The target is an HD domain-containing protein from Cyanophyceae.

Target sequence: MAMVLSEYAPAGTDLFRAVKMLLIHDLVEIDAGDTFCFDVQGNQSKAEREQRAADRLFGLLPSEQGQELCQLWNEFEAQKTVTAQFATALDRIQPLLHNRQTQGGTWRIHSITRDQVIQRMQPIASGAPELWEFVQQTIETCVAAGYLKG

Starting binder sequence: GLSSDEEAEKFFEEAKKKKEELEKKGPDIGKHIADFAVIALAFLAKSKNTDLALKVLELPKNYFEENDNEEYKRLKAKFQKVYDLFKFLIELNQ

Backbone model:
């Protein structure tokens, strides 16, 4: 996924750093346990669980390397750099493509609407603007196919 | 300090110990898998230990191939994403 989409990285993106951010983010989720992105109550405790998981994981490494991962984690969570915004875009687009491939998957189970998905995907408009048109077309295709409610 | 090869062997021995723990623990599987991946990232930072980093990640990968358990389906998928990202990092580093 990230390899295929790497050509859509905006000017100034450090692709190697963005992929490290994604990897670190996924590791933290594995350690902390994931939360369905539309689960409001689960998401309230998510940040605390993820920060505890991040602190534990980075503490397994020698101090210098642990601090490097901590800096990557903080940059990703802040979403202020071009690199972090691109990493966020890649993180958000994966569930969209997975739900298309599974013919609505979790969207149908949880009665997710077109507008909810558009709102969740909104960071892609800034983080990977060349992907934004594709994202919008994918959403409309899924609505037309009945995978996602209009 | 110590050469990168000596650090790699230390972290590989730690990974082997965690594999034994993985085989003994059901509810802590996610934390052990995350530990393997963090250790593999340390090997990648040393660059010339990319083969060893992949060997560390093969331990949890083989665990999921040997355990077709519906309970682990989501965790297996998340680990597969981590594994694919790690391979992409290696390609970018070359």
């Amino acid at each position: 996924m990230a390899m295929v989409l790497s050509e859509y990285a905006p000017a100034g993106t450090d692709l190697f750093r963005a992929v490290k951010m994604l990897l670190i983010h996924d590791l933290v989720e594995i350690d902390a346990g994931d939360t369905f992105c539309f689960d409001v109550q689960g998401n309230q405790s998510k940040a605390e669980r993820e920060q505890r998981a991040a602190d534990r994981l980075f503490g397994l490494l020698p101090s210098e390397q642990g601090q490097e991962l901590c800096q990557l984690w903080n940059e990703f969570e802040a979403q202020k750099t071009v690199t972090a915004q691109f990493a966020t875009a890649l993180d958000r687009i994966q569930p969209l493509l997975h739900n298309r491939q599974t013919q609505g998957g979790t969207w149908r189970i949880h009665s997710i609407t077109r507008d909810q998905v558009i709102q969740r995907m909104q960071p892609i408009a800034s983080g990977a603007p060349e992907l934004w048109e594709f994202v919008q077309q994918t959403i409309e295709t899924c609505v037309a196919a009945g995978y996602l409610k209009g | 300090g110590l050469s990168s090869d000596e650090e790699a062997e230390k972290f590989f021995e730690e990974a082997k110990k965690k594999k034994e723990e993985l085989e003994k623990k059901g509810p802590d599987i996610g934390k052990h898998i995350a530990d393997f991946a963090v250790i593999a990232l340390a090997f990648l930072a040393k660059s010339k230990n990319t083969d060893l980093a992949l060997k560390v990640l093969e331990l949890p990968k083989n665990y999921f191939e040997e355990n077709d358990n519906e309970e682990y389906k989501r965790l297996k998928a998340k680990f597969q994403k981590v594994y694919d990202l790690f391979k992409f990092l290696i390609e970018l580093n070359q």

All structures and binding effects described here are computed predictions, which experiments would have to confirm.

The first variant changed the binder's D to I at position 35 and K to A at position 78. D35 had formed a salt bridge with target R56 and rested on L60, while K78 had paired with target E29 and D34 and lain against I30. The predicted effect was strongly negative. The binder shifted, I35 kept only the L60 contact, and A78 merely grazed target D26 and I30. Removing charge pairs from two helices at once probably loosened the fit.

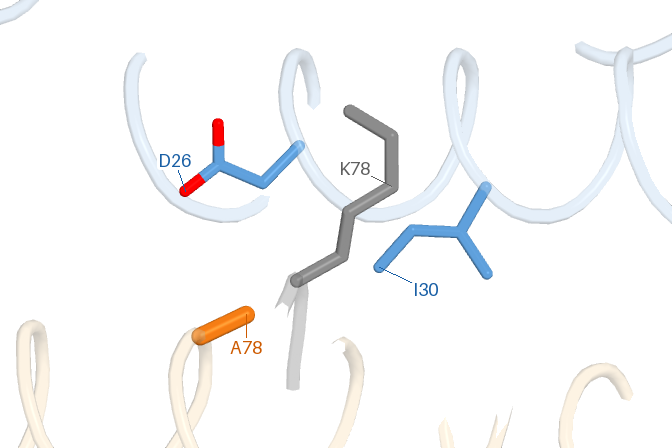
K to A at position 78 near target D26 and I30, with the old binder laid onto the new pose (old side chain gray, new orange, target residues blue). Here and below, any dashes link polar atoms that lie close in one sampled model; the text follows the consensus of the predictions, so the two can differ.

Again from the starting design, K to Y at position 78 was combined with L to V at position 92. K78 had supplied salt bridges, and L92 had nestled among target L15, F16 and V19. This variant ranked far worse. No reliable pose emerged, so new contacts could not be read. Tyrosine lacks lysine's charge and valine is shorter than leucine, so either could have contributed.

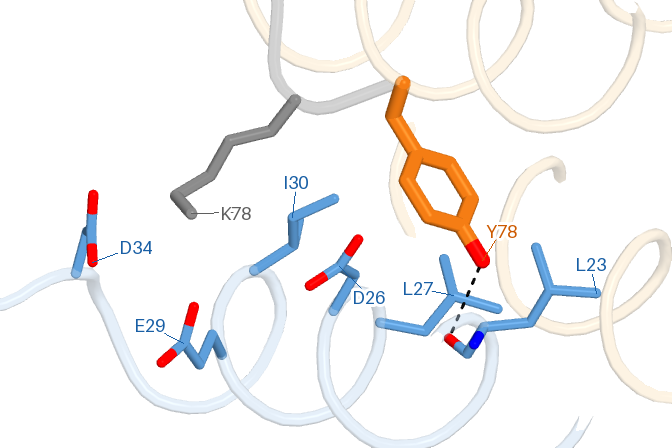
K to Y at position 78, with target L23, D26, L27, E29, I30 and D34.

D to M at position 35 came with V to W at position 82, replacing the partner of target R56 and a small side chain lying against target D26 and L27. The design was predicted to bind much worse. Its placement was again uncertain, leaving the lost charge and the bulk of tryptophan as untested explanations.

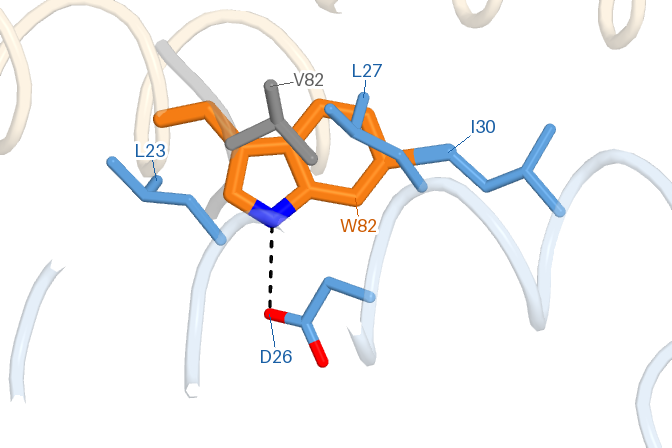
V to W at position 82, with target L23, D26, L27 and I30.

The next mutations were R to D at position 74 and N to L at position 93. R74 had made a salt bridge with target D34, and N93 had touched target F16. The ranking hardly moved, and the starting design stayed. D74 had no lasting contact, while L93 still met F16. Either the R74 bridge was dispensable or leucine's better match to an aromatic ring offset its loss.

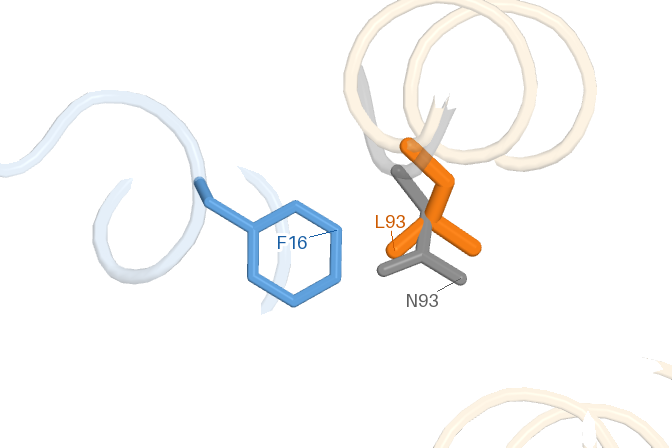
N to L at position 93, beside target F16.

A to L at position 37 was paired with L to E at position 85. A37 had touched target L27, and L85 had rested on target L22 and L23. The modelled interface improved, and this variant became the working design. L37 still met L27, plausibly burying more nonpolar surface. E85 kept both leucine contacts despite lying near the like charge of target D26, which gained a salt bridge from binder K78. Fuller packing at position 37 was a reasonable explanation, but neither mutation was tested alone.

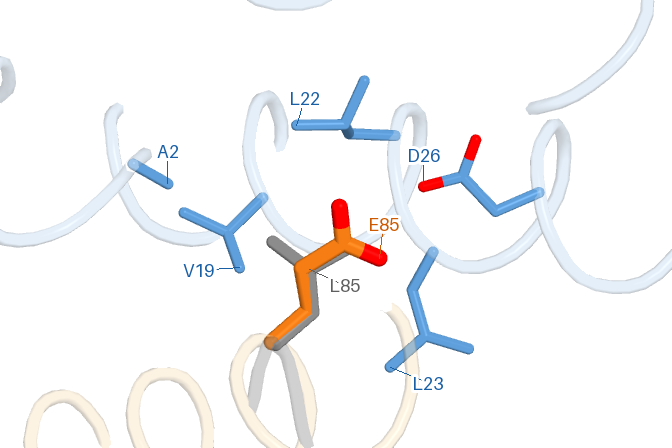
L to E at position 85, with target A2, V19, L22, L23 and D26.

On this background came F to L at position 88 and E to V at position 91. F88 had covered target A2, M3 and V19, whereas E91 had only brushed M3. The predicted effect was neutral, and neither mutation was kept. L88 reached target M1, A2, L5 and V19, and V91 made no steady contact. This patch apparently accepted an aliphatic side chain in place of a ring.

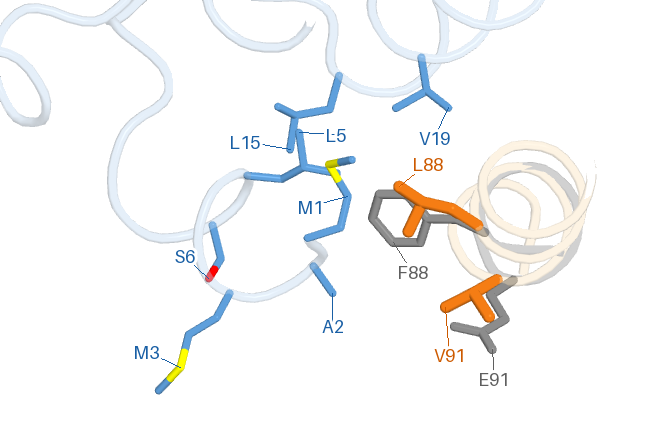
F to L at position 88 and E to V at position 91, with target M1, A2, M3, L5, S6, L15 and V19.

In the binder's first helix, F to L at position 11 accompanied E to K at position 14. In the working design, F11 had only grazed target L60, and E14 had lacked a steady partner. The variant ranked better, and both mutations joined the working design. L11 settled against target L61 and P62, and K14 donated a hydrogen bond to the backbone of L60. Elsewhere, binder K46 paired with target E64, and K78 traded D26 and E29 for target D34. The gain may have come from engaging the target's loop more closely, with leucine supplying packing and lysine a donor that glutamate lacks.

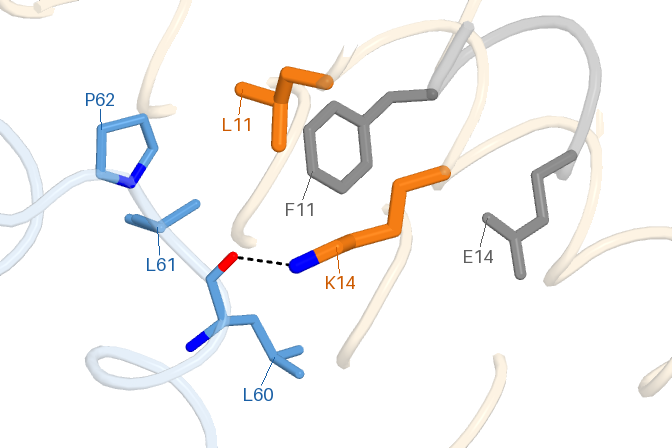
F to L at position 11 and E to K at position 14, with target L60, L61 and P62.

Two loop mutations followed, K to G at position 25 and S to L at position 47. Neither original residue had held a steady target contact. Predicted binding was about the same, so the working design was retained. G25 still had no partner, and L47 only skimmed target Q65. Both positions seemed too peripheral to matter much.

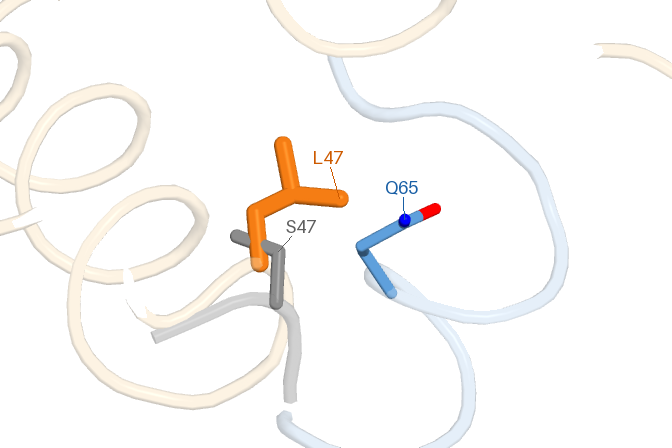
S to L at position 47, near target Q65.

Another variant carried K to E at position 17 and D to Y at position 35. K17 had no regular target partner, while D35 still paired with target R56 and touched L60. The modelled interface deteriorated sharply. E17 made no steady contact, Y35 kept L60 without the salt bridge, and binder K14 lost its hydrogen bond. Isoleucine, methionine and tyrosine at position 35 had now all appeared in much poorer designs. This suggested that the acid facing R56 mattered, although each replacement had come with a second mutation.

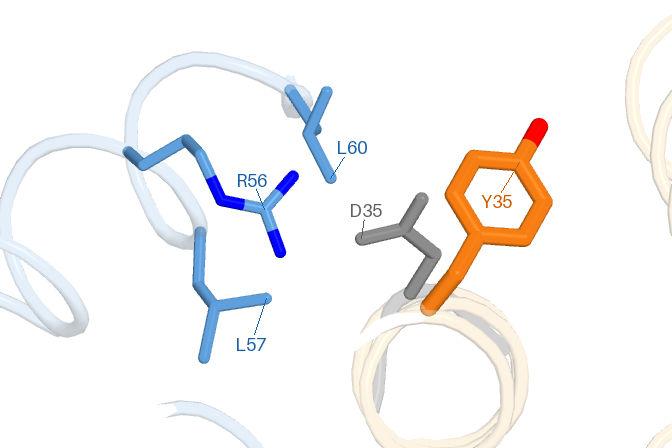
D to Y at position 35, with target R56, L57 and L60.

L to A at position 41 was tried with F to G at position 88. L41 had sat among target L23, I24 and L69, and F88 against target A2, M3 and V19. Predicted binding fell steeply. Neither small residue held a contact, the binder moved, and its K46 and R74 lost their salt bridges. Stripping hydrophobic bulk from two patches was the likely cause, and glycine may also have weakened its helix.

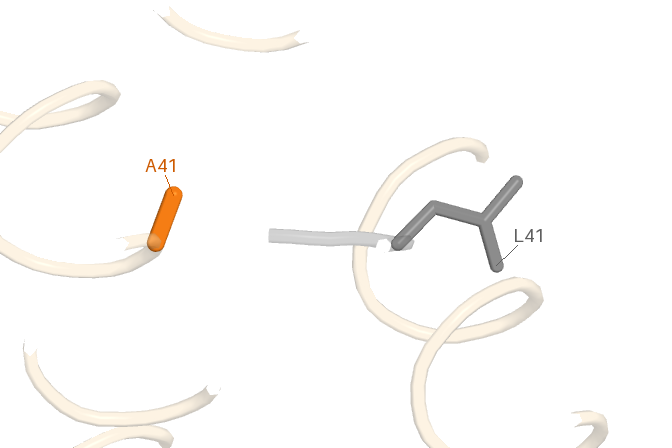
L to A at position 41, with the old binder laid onto the new pose and no target residue close enough to draw.

A to D at position 34 was combined with L to A at position 37. Binder A34 had fitted against target I30, D31 and L57, and L37 against target L27. This pair ranked far below the working design. The new aspartate hydrogen-bonded to the backbone of target D31, but lost L57 and sat near D31's negative charge. A37 still touched L27. Repulsion in a snug site, together with thinner packing, probably outweighed the added bond.

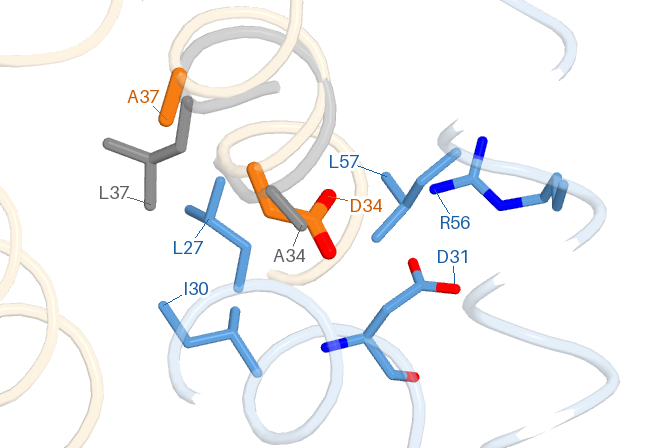
A to D at position 34 and L to A at position 37, with target L27, I30, D31, R56 and L57.

Next came L to Y at position 37 and F to W at position 86, where the old residues had touched target L27 and L23, respectively. The predicted effect was negative. Both larger rings kept those partners, but binder I33 lost target I30 and binder A34 lost target D31. The extra bulk may have disturbed neighbouring packing, which would fit a preference for a medium-sized side chain at position 37.

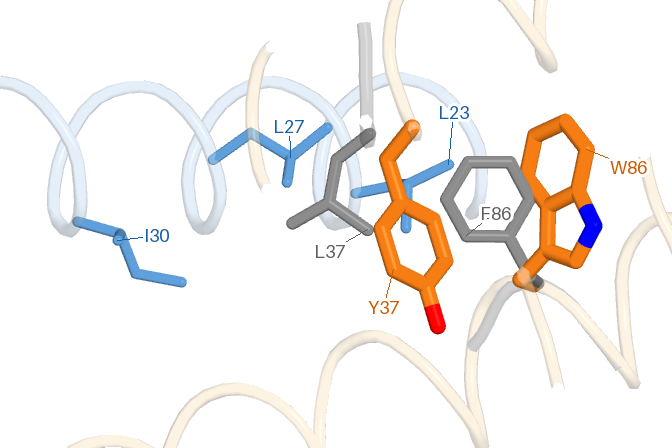
L to Y at position 37 and F to W at position 86, with target L23, L27 and I30.

G to L at position 30 went with L to E at position 92. Binder G30 had lightly touched target I30 and D31, and L92 had lain against target L15, F16 and V19. The variant was predicted to bind far worse. L30 only grazed I30, and E92 retained F16 alone. A carboxylate probably suited this oily patch poorly, and the earlier valine result was also consistent with a need for leucine's reach.

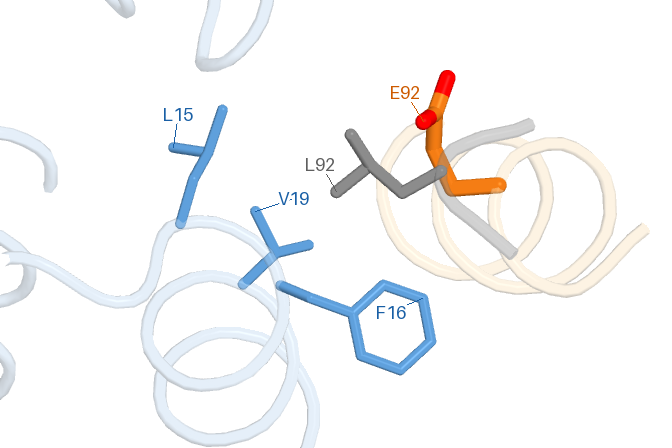
L to E at position 92, with target L15, F16 and V19.

K to F at position 81 was introduced with E to F at position 85. K81 had formed a salt bridge with target D26 and a hydrogen bond with Q94, while E85 had lain on target L22 and L23. The design ranked worse. F81 rested against Q94 without either polar bond, and F85 spread over target M1, L22, L23 and Q94. The wider nonpolar contact apparently did not make up for what was lost.

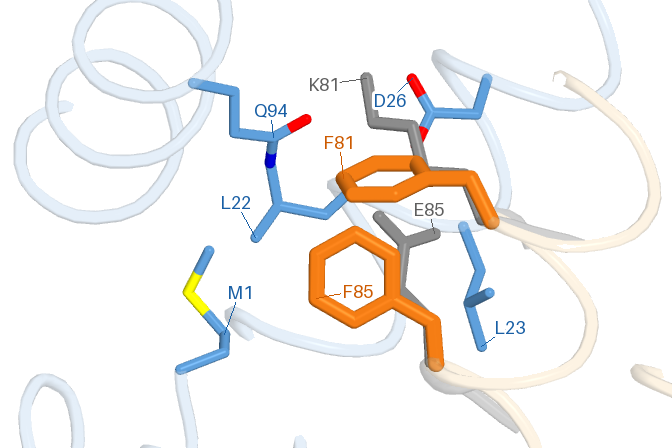
E to F at position 85 and K to F at position 81, with target M1, L22, L23, D26 and Q94.

The same sites then received K to Y at position 81 and E to Y at position 85, again replacing the lysine bonded to target D26 and Q94 and the glutamate on L22 and L23. The modelled interface was about as good as before, and the working design stood. Y81 touched Q94, Y85 met target A2, L22 and L23, and binder K78 took over the bridge to D26. That substitution, or the polar hydroxyls, might explain why tyrosines were tolerated better than phenylalanines.

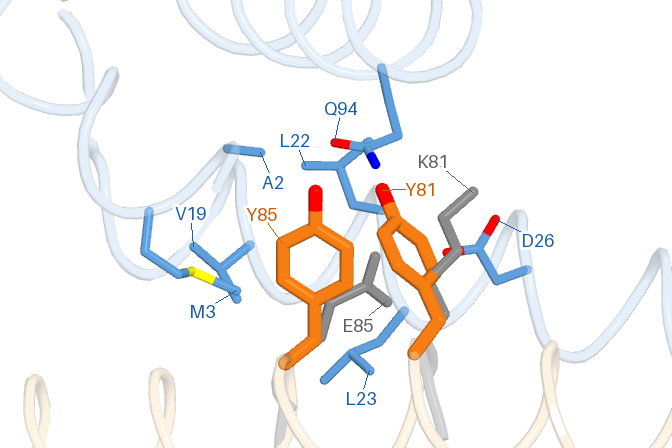
E to Y at position 85 and K to Y at position 81, with target A2, M3, V19, L22, L23, D26 and Q94.

A to Y at position 45 was paired with E to I at position 85. A45 had only brushed target K20, E68 and L69, and E85 had contacted target L22 and L23. The modelled interface deteriorated. Y45 lay against K20 and E68, I85 kept only L23, and binder L92 slipped off target L15 and V19. Either new side chain could have disturbed the fit, so the cause remained unresolved.

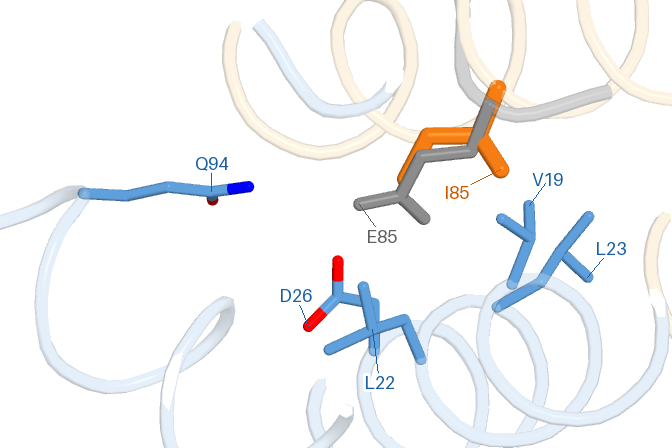
E to I at position 85, with target V19, L22, L23, D26 and Q94.

The best design overall therefore carried F to L at position 11, E to K at position 14, A to L at position 37 and L to E at position 85. It ranked far better than the start, with a confidently predicted interface.

Final binder sequence: GLSSDEEAEKLFEKAKKKKEELEKKGPDIGKHIADFLVIALAFLAKSKNTDLALKVLELPKNYFEENDNEEYKRLKAKFQKVYDEFKFLIELNQ

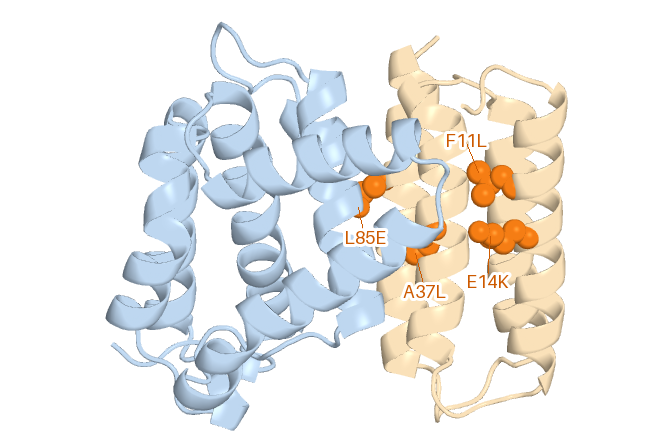
The final complex, with the target pale blue, the binder pale orange and the side chains that differ from the start as orange spheres.

For this target, the predictions favored a hydrophobic face bordered by matched charges, although the paired mutations left each position's share uncertain. Binder L37, V38 and L41 covered the target surface formed by L23, L27, L57 and L61, with a small, uncharged A34 beside target I30 and D31. Binder F88, L89 and L92 covered the patch around target F16 and V19, and leucine also served at position 88.

Around that core, the models favored an acid at binder position 35 facing target R56, a lysine at 78 among target D26, E29 and D34, and leucine at 11 with lysine at 14 near target L60 to P62. Positions 81 and 85 accepted lysine with glutamate or a pair of tyrosines, and fared less well with phenylalanines. The predictions argued against shrinking the hydrophobic anchors, placing acids at 34 or 92, removing the charges at 35 or 78, and crowding positions 37, 82 and 86 with larger rings.